Reading a nanobody interface on a lipoate-protein ligase

The target was a lipoate-protein ligase, or possibly one domain of it, from a Candidatus Bathyarchaeota archaeon. Its site lay mainly on helices bearing Lys45, Lys48, Met49, Arg66, Ala70 and Thr71, beside loops bearing Glu51 and Arg56.

Target sequence: MERSADYKASGGKLVRIRLTEEAGHIRSVRITGDFFLIPEESVGKLEKMLEDTPLREQEIRLLVNRFYSATQAQGAGVTPDDFVKALLATREV

Starting nanobody: QVQLQESGGGLVQPGGSLRLSCAASGTIVSDTAMGWYRQAPGKERELVASIDQSADTIYAESVEGRFTISRDNVKNTLYLQMNSLKPEDTAMYYCRDLFRSSWGQGTQVTVSS

Numbering is sequential along each chain, without an antibody scheme. All structures and outcomes came from computational prediction, with no assay behind them. Each trial mutated the nanobody's parent sequence, the best design so far, and was compared with it; mutations were dropped unless they produced a new parent.

Trial 1 put arginine in place of Ser50, glycine in place of Asp56 and aspartate in place of Ser101. Predicted binding was weaker. The pose shifted, and the serine's hydrogen bond and aspartate's salt bridge to target Arg66 disappeared. Arg50 reached the backbone of target Met49 and Glu51, and Asp101 paired with target Lys48, apparently without making up the loss.

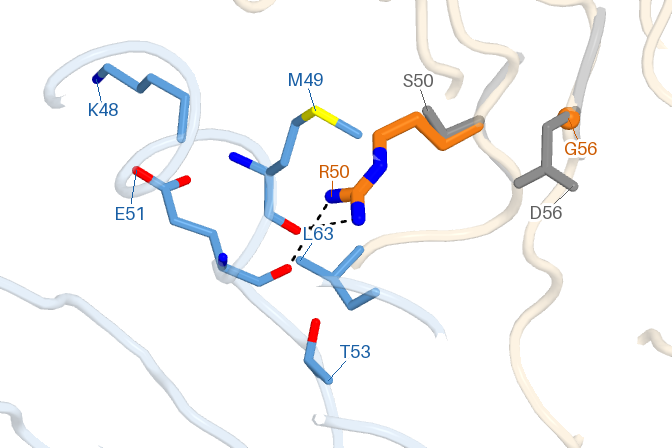
Arg50 and Gly56 near target Lys48, Met49 and Glu51, with the old binder laid onto the new pose (old side chains gray, new orange, target blue). In every panel, a dashed line is a polar contact in that particular model; only those that persist from model to model count as bonds in the text.

Trial 2, with histidine in place of Asp56 and tryptophan in place of Phe99, was expected to hurt greatly. Tryptophan kept phenylalanine's packing against target Lys45, Met49, Ala70 and Thr71. Histidine kept a backbone hydrogen bond to target Arg66 but lacked the negative charge for a salt bridge, a plausible cost.

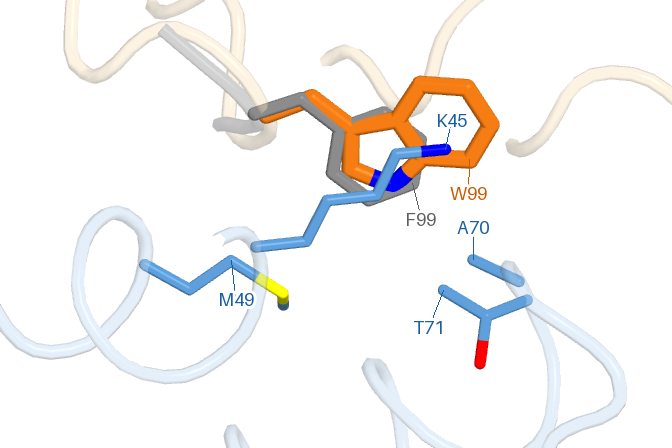
Tryptophan in place of Phe99, with target Lys45, Met49, Ala70 and Thr71.

Trial 3 used valine in place of Asp52 and threonine in place of Gln53. Predicted binding was stronger, and this became the parent sequence. Valine gave up a salt bridge to target Arg66 but still packed against it and Ala70, while threonine preserved the hydrogen bond to that alanine's backbone. Compact side chains may suit this helix face, though the contacts did not explain the gain.

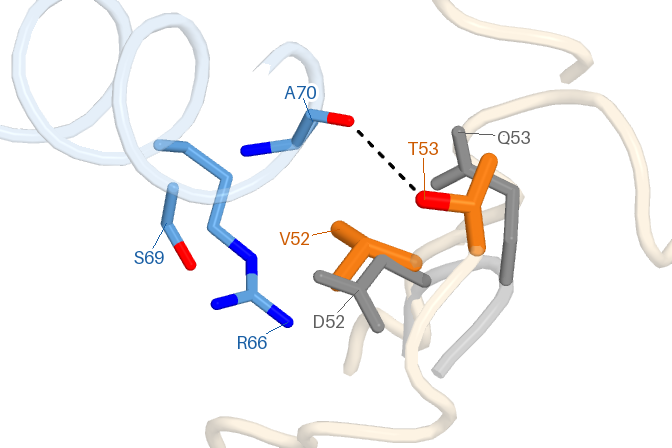
Val52 and Thr53 beside target Arg66, Ser69 and Ala70.

Trial 4 placed glutamine in place of Thr57, leucine in place of Arg96 and leucine in place of Phe99, and was expected to give a much weaker binder. No reliable pose emerged. Arg96 had hydrogen-bonded to the backbone of target Lys48, Met49 and Glu51, which a leucine side chain cannot do.

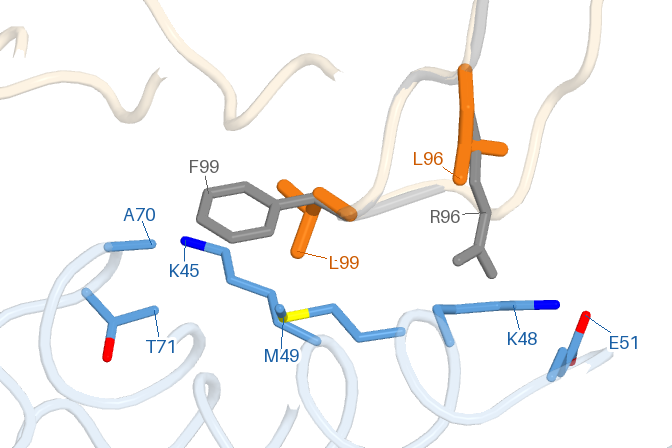
Leu96 and Leu99 laid onto the parent's pose, near target Lys48, Met49 and Ala70.

Trial 5 combined tryptophan in place of Ser50, isoleucine in place of Phe99 and phenylalanine in place of Arg100. Predicted binding was far weaker, and the pose uncertain. Arg100 had only grazed the target, whereas Ser50 had hydrogen-bonded to target Arg66, where a bulky ring might not fit.

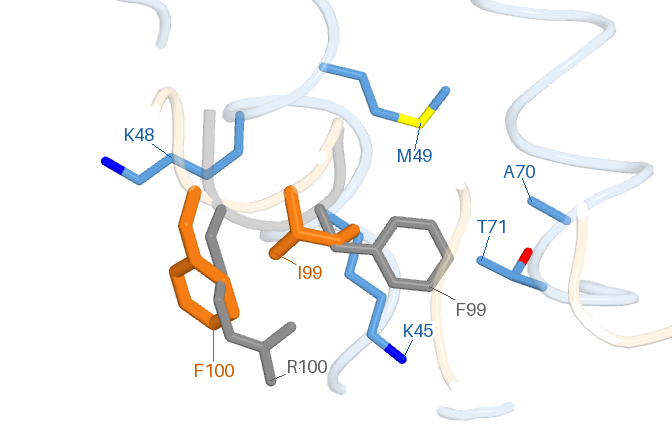
Ile99 and Phe100 laid onto the parent's pose, near target Lys45, Lys48 and Met49.

In trial 6, leucine in place of Ile58 and tyrosine in place of Phe99 were expected to hurt badly. Leucine still lay against target Arg66. Tyrosine lost contact with target Ala70 and Thr71, and binder Thr53 lost its bond to that alanine, suggesting the added hydroxyl was poorly accommodated.

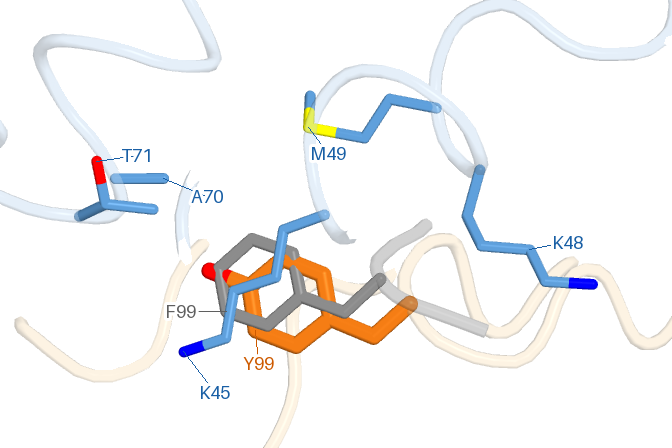
Tyrosine in place of Phe99, with target Lys45, Met49, Ala70 and Thr71.

Trial 7 put tyrosine in place of both Arg100 and Ser101, and predicted binding was much weaker. The nanobody adopted a different pose. Tyr100 found no steady partner, and Tyr101 touched target Lys48 but lacked serine's hydrogen bond to target Glu51, perhaps because its hydroxyl reached too far.

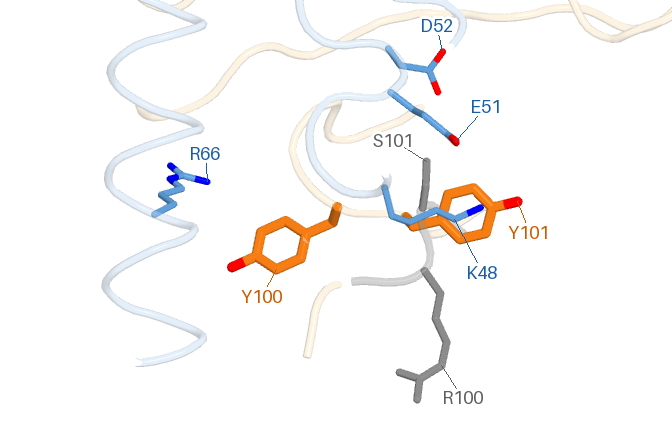
Tyr100 and Tyr101, with target Lys48, Glu51 and Asp52.

Trial 8 had alanine in place of Ile28, aspartate in place of Val52 and tryptophan in place of Phe99. It was expected to be a far weaker binder and had no dependable pose. Ile28 had made no steady contact, so suspicion fell on the restored charge or the enlarged ring, both near target Ala70.

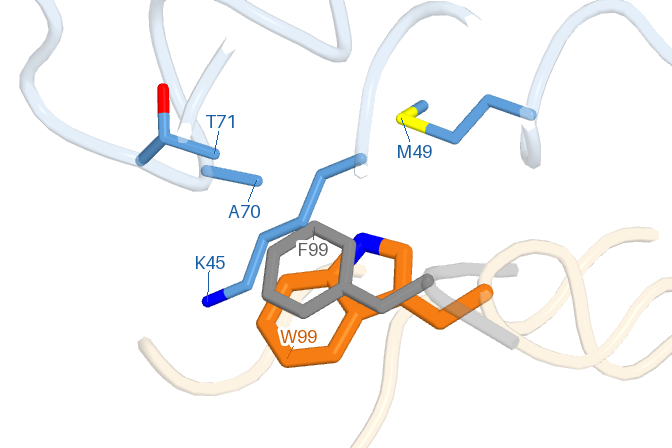
Trp99 with target Lys45, Met49, Ala70 and Thr71.

Trial 9, with valine in place of Ile58 and aspartate in place of Arg96, was expected to hurt severely. The complex could not be modelled confidently. Valine merely shortened a side chain lying on target Arg66, but aspartate could not donate arginine's hydrogen bonds to the target backbone, the likelier problem.

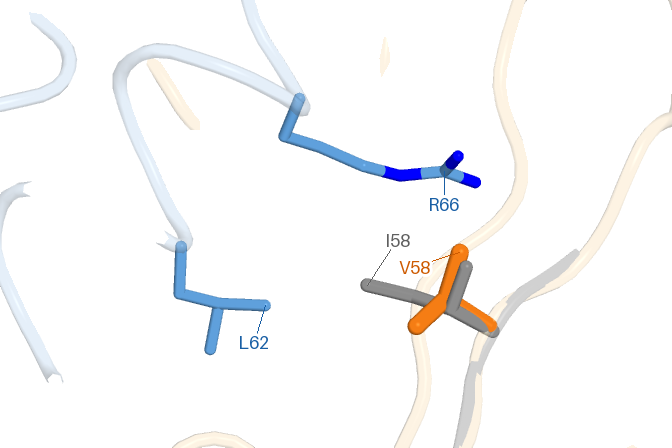
Val58 laid onto the parent's pose, near target Leu62 and Arg66.

Trial 10 brought serine in place of Ile58, methionine in place of Leu98 and leucine in place of Phe99. Expected to be a stronger binder, it became the parent sequence. Serine stayed against target Arg66 and methionine against target Met49. Leucine lost Met49 but kept target Lys45, Ala70 and Thr71, while binder Val52 gained target Ser69. Smaller or more flexible side chains may have seated better, though none could be credited alone. Leu99 was evidently tolerable here, pointing toward the other mutations in trial 4.

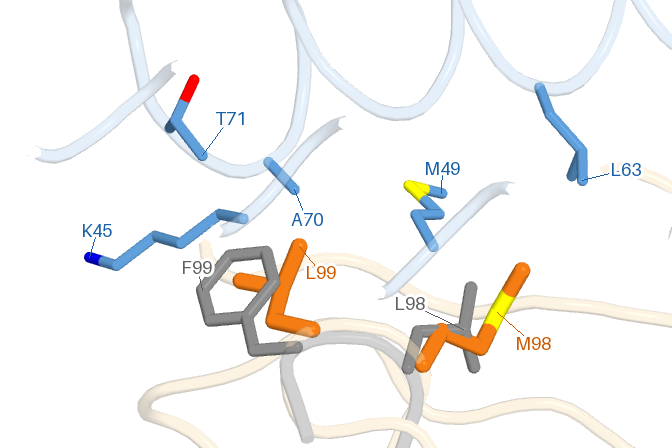
Met98 and Leu99 with target Lys45, Met49, Ala70 and Thr71.

Trial 11 used glutamine in place of Ser50, glutamate in place of Asp56 and tyrosine in place of Ser58. Predicted binding was far weaker, with no trustworthy pose. The original residues had all contacted target Arg66 and every replacement was longer, so crowding was plausible even with the negative charge retained.

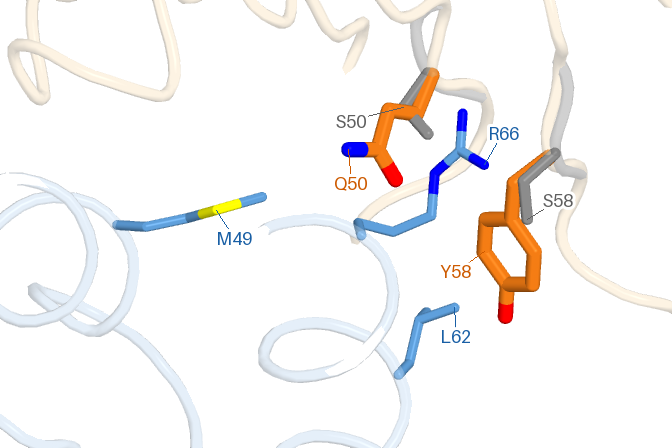
Gln50 and Tyr58 laid onto the parent's pose, near target Met49, Leu62 and Arg66.

In trial 12, asparagine in place of Ser50 and alanine in place of Ser101 were expected to hurt greatly. Asparagine kept the hydrogen bond to target Arg66, but alanine had no hydroxyl for target Glu51. Binder Arg96 also lost its backbone partners at target Lys48 and Met49, suggesting that CDR3 had loosened.

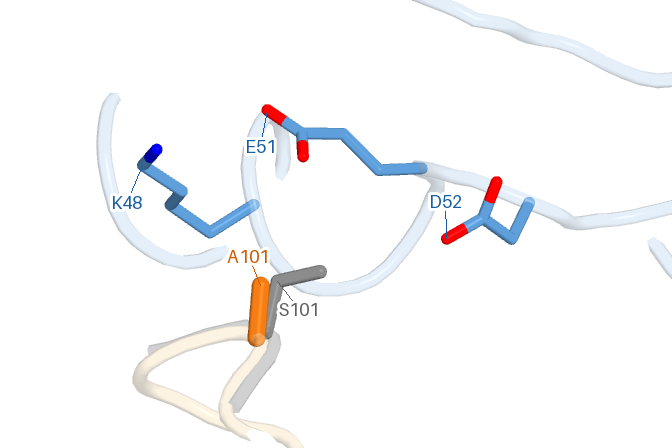
Alanine in place of Ser101, with target Lys48, Glu51 and Asp52.

Trial 13 put leucine in place of Ala33, arginine in place of Leu99 and isoleucine in place of Ser101, giving much weaker predicted binding. The pose was unresolved. Ala33 had scarcely reached target Ala70. Arginine would bring positive charge near target Lys45, and isoleucine could not reproduce the hydrogen bond to target Glu51.

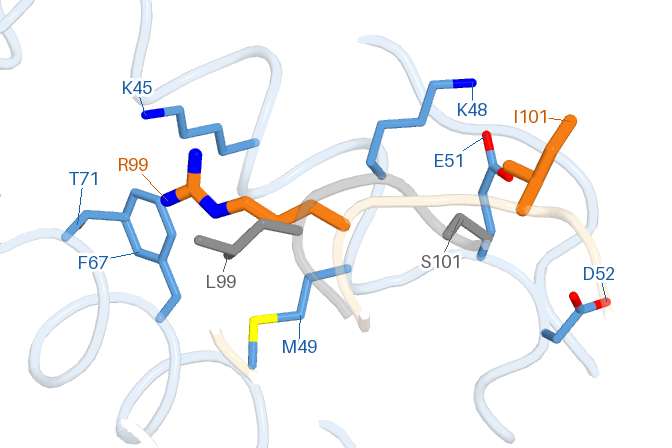
Arg99 and Ile101 laid onto the parent's pose, near target Lys45, Lys48 and Glu51.

Trial 14 restored glutamine in place of Thr53 and leucine in place of Met98, and was expected to be a much weaker binder. Both kept their partners, target Ala70 and Met49 respectively. However, binder Val52 lost target Arg66, and binder Leu99 traded target Lys45 and Thr71 for Met49. The mutations seemed to matter through their neighbors' packing.

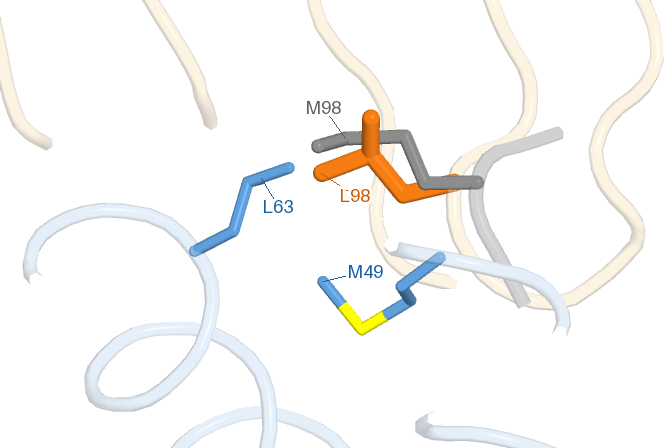
Leucine in place of Met98, with target Met49 and Leu63.

Trial 15, with leucine in place of Ile51 and glycine in place of Leu99, was expected to hurt badly. No convincing pose was found. Ile51 had only brushed target Arg66, whereas glycine removed the side chain covering target Lys45, Ala70 and Thr71, probably the greater loss.

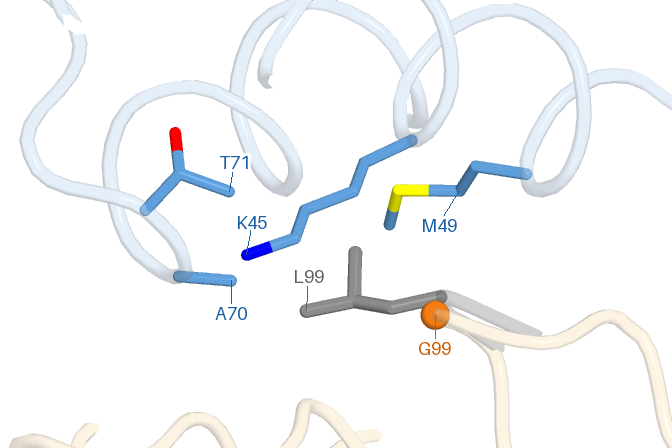
Gly99 laid onto the parent's pose, near target Lys45, Ala70 and Thr71.

Trial 16 paired tryptophan in place of Ser50 with tyrosine in place of Met98. Predicted binding was far weaker, and the placement doubtful. Rigid rings replaced a small hydrogen-bonding residue at target Arg66 and a flexible one at target Met49, and either may have been too bulky.

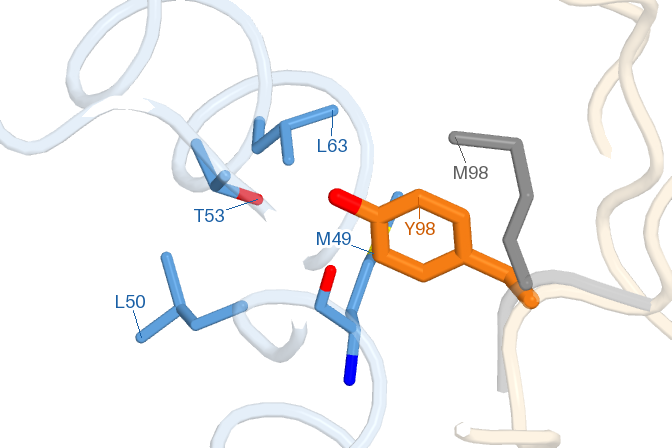
Tyr98 laid onto the parent's pose, near target Met49 and Leu63.

In trial 17, glutamine in place of Ser50 and tyrosine in place of Arg96 were expected to hurt severely. The model offered no firm pose. Glutamine may have been too long beside target Arg66, and tyrosine's hydroxyl was unlikely to match arginine's spread of hydrogen bonds along the target backbone.

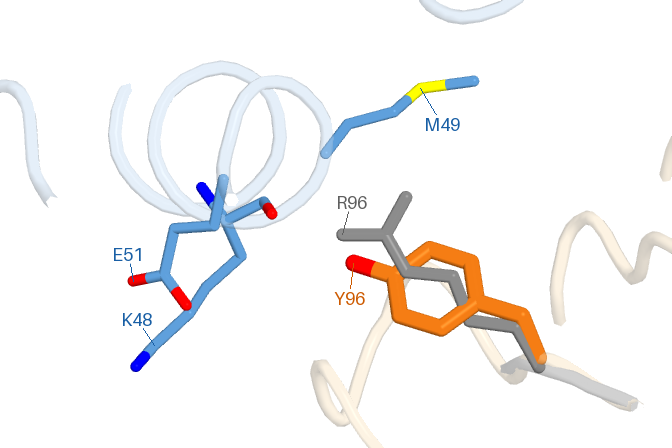
Tyr96 laid onto the parent's pose, near target Lys48, Met49 and Glu51.

Trial 18 had isoleucine in place of Ser58, leucine in place of Met98 and alanine in place of Ser101. It was expected to be a far weaker binder, with an uncertain pose. Branched side chains returned beside target Arg66 and Met49, and the hydroxyl serving target Glu51 was removed; their effects could not be separated.

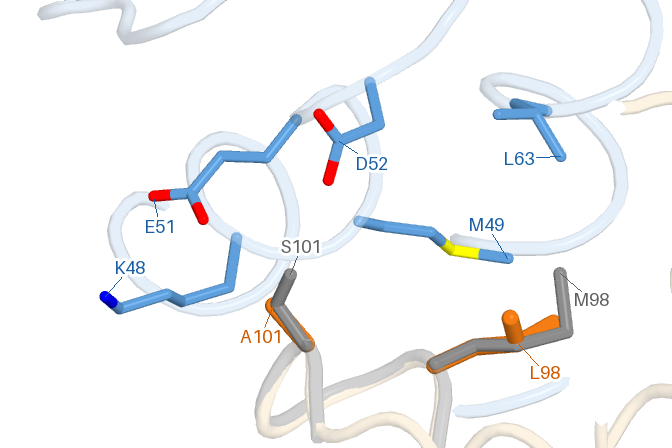
Leu98 and Ala101 laid onto the parent's pose, near target Lys48, Met49 and Glu51.

The best design came from trial 10, carrying Val52, Thr53, Ser58, Met98 and Leu99. Its interface was confidently modelled, and its predicted binding was stronger than the starting nanobody's.

Final sequence: QVQLQESGGGLVQPGGSLRLSCAASGTIVSDTAMGWYRQAPGKERELVASIVTSADTSYAESVEGRFTISRDNVKNTLYLQMNSLKPEDTAMYYCRDMLRSSWGQGTQVTVSS

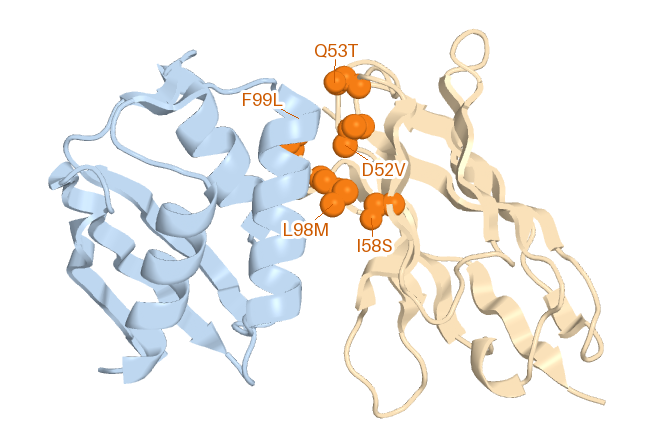
The final complex, target pale blue and binder pale orange, with side chains that differ from the start as orange spheres.

The predictions favored surrounding target Arg66 with short side chains: binder Ser50 for hydrogen bonding, Asp56 for charge pairing, and Val52 and Ser58 for packing, with Thr53 bonding to the backbone of target Ala70. In CDR3 they favored Arg96 against the backbone of target Lys48, Met49 and Glu51, flexible Met98 on target Met49, moderately sized, nonpolar Leu99 on target Lys45, Ala70 and Thr71, and Ser101 bonding to target Glu51. Framework Glu44, never mutated, added a salt bridge to target Arg56.

Because mutations always came in groups, the cautions belong to patterns across trials. The predictions disfavored designs that enlarged binder Ser50, replaced Asp56, Arg96 or Ser101, or put tryptophan, tyrosine, arginine or glycine at position 99.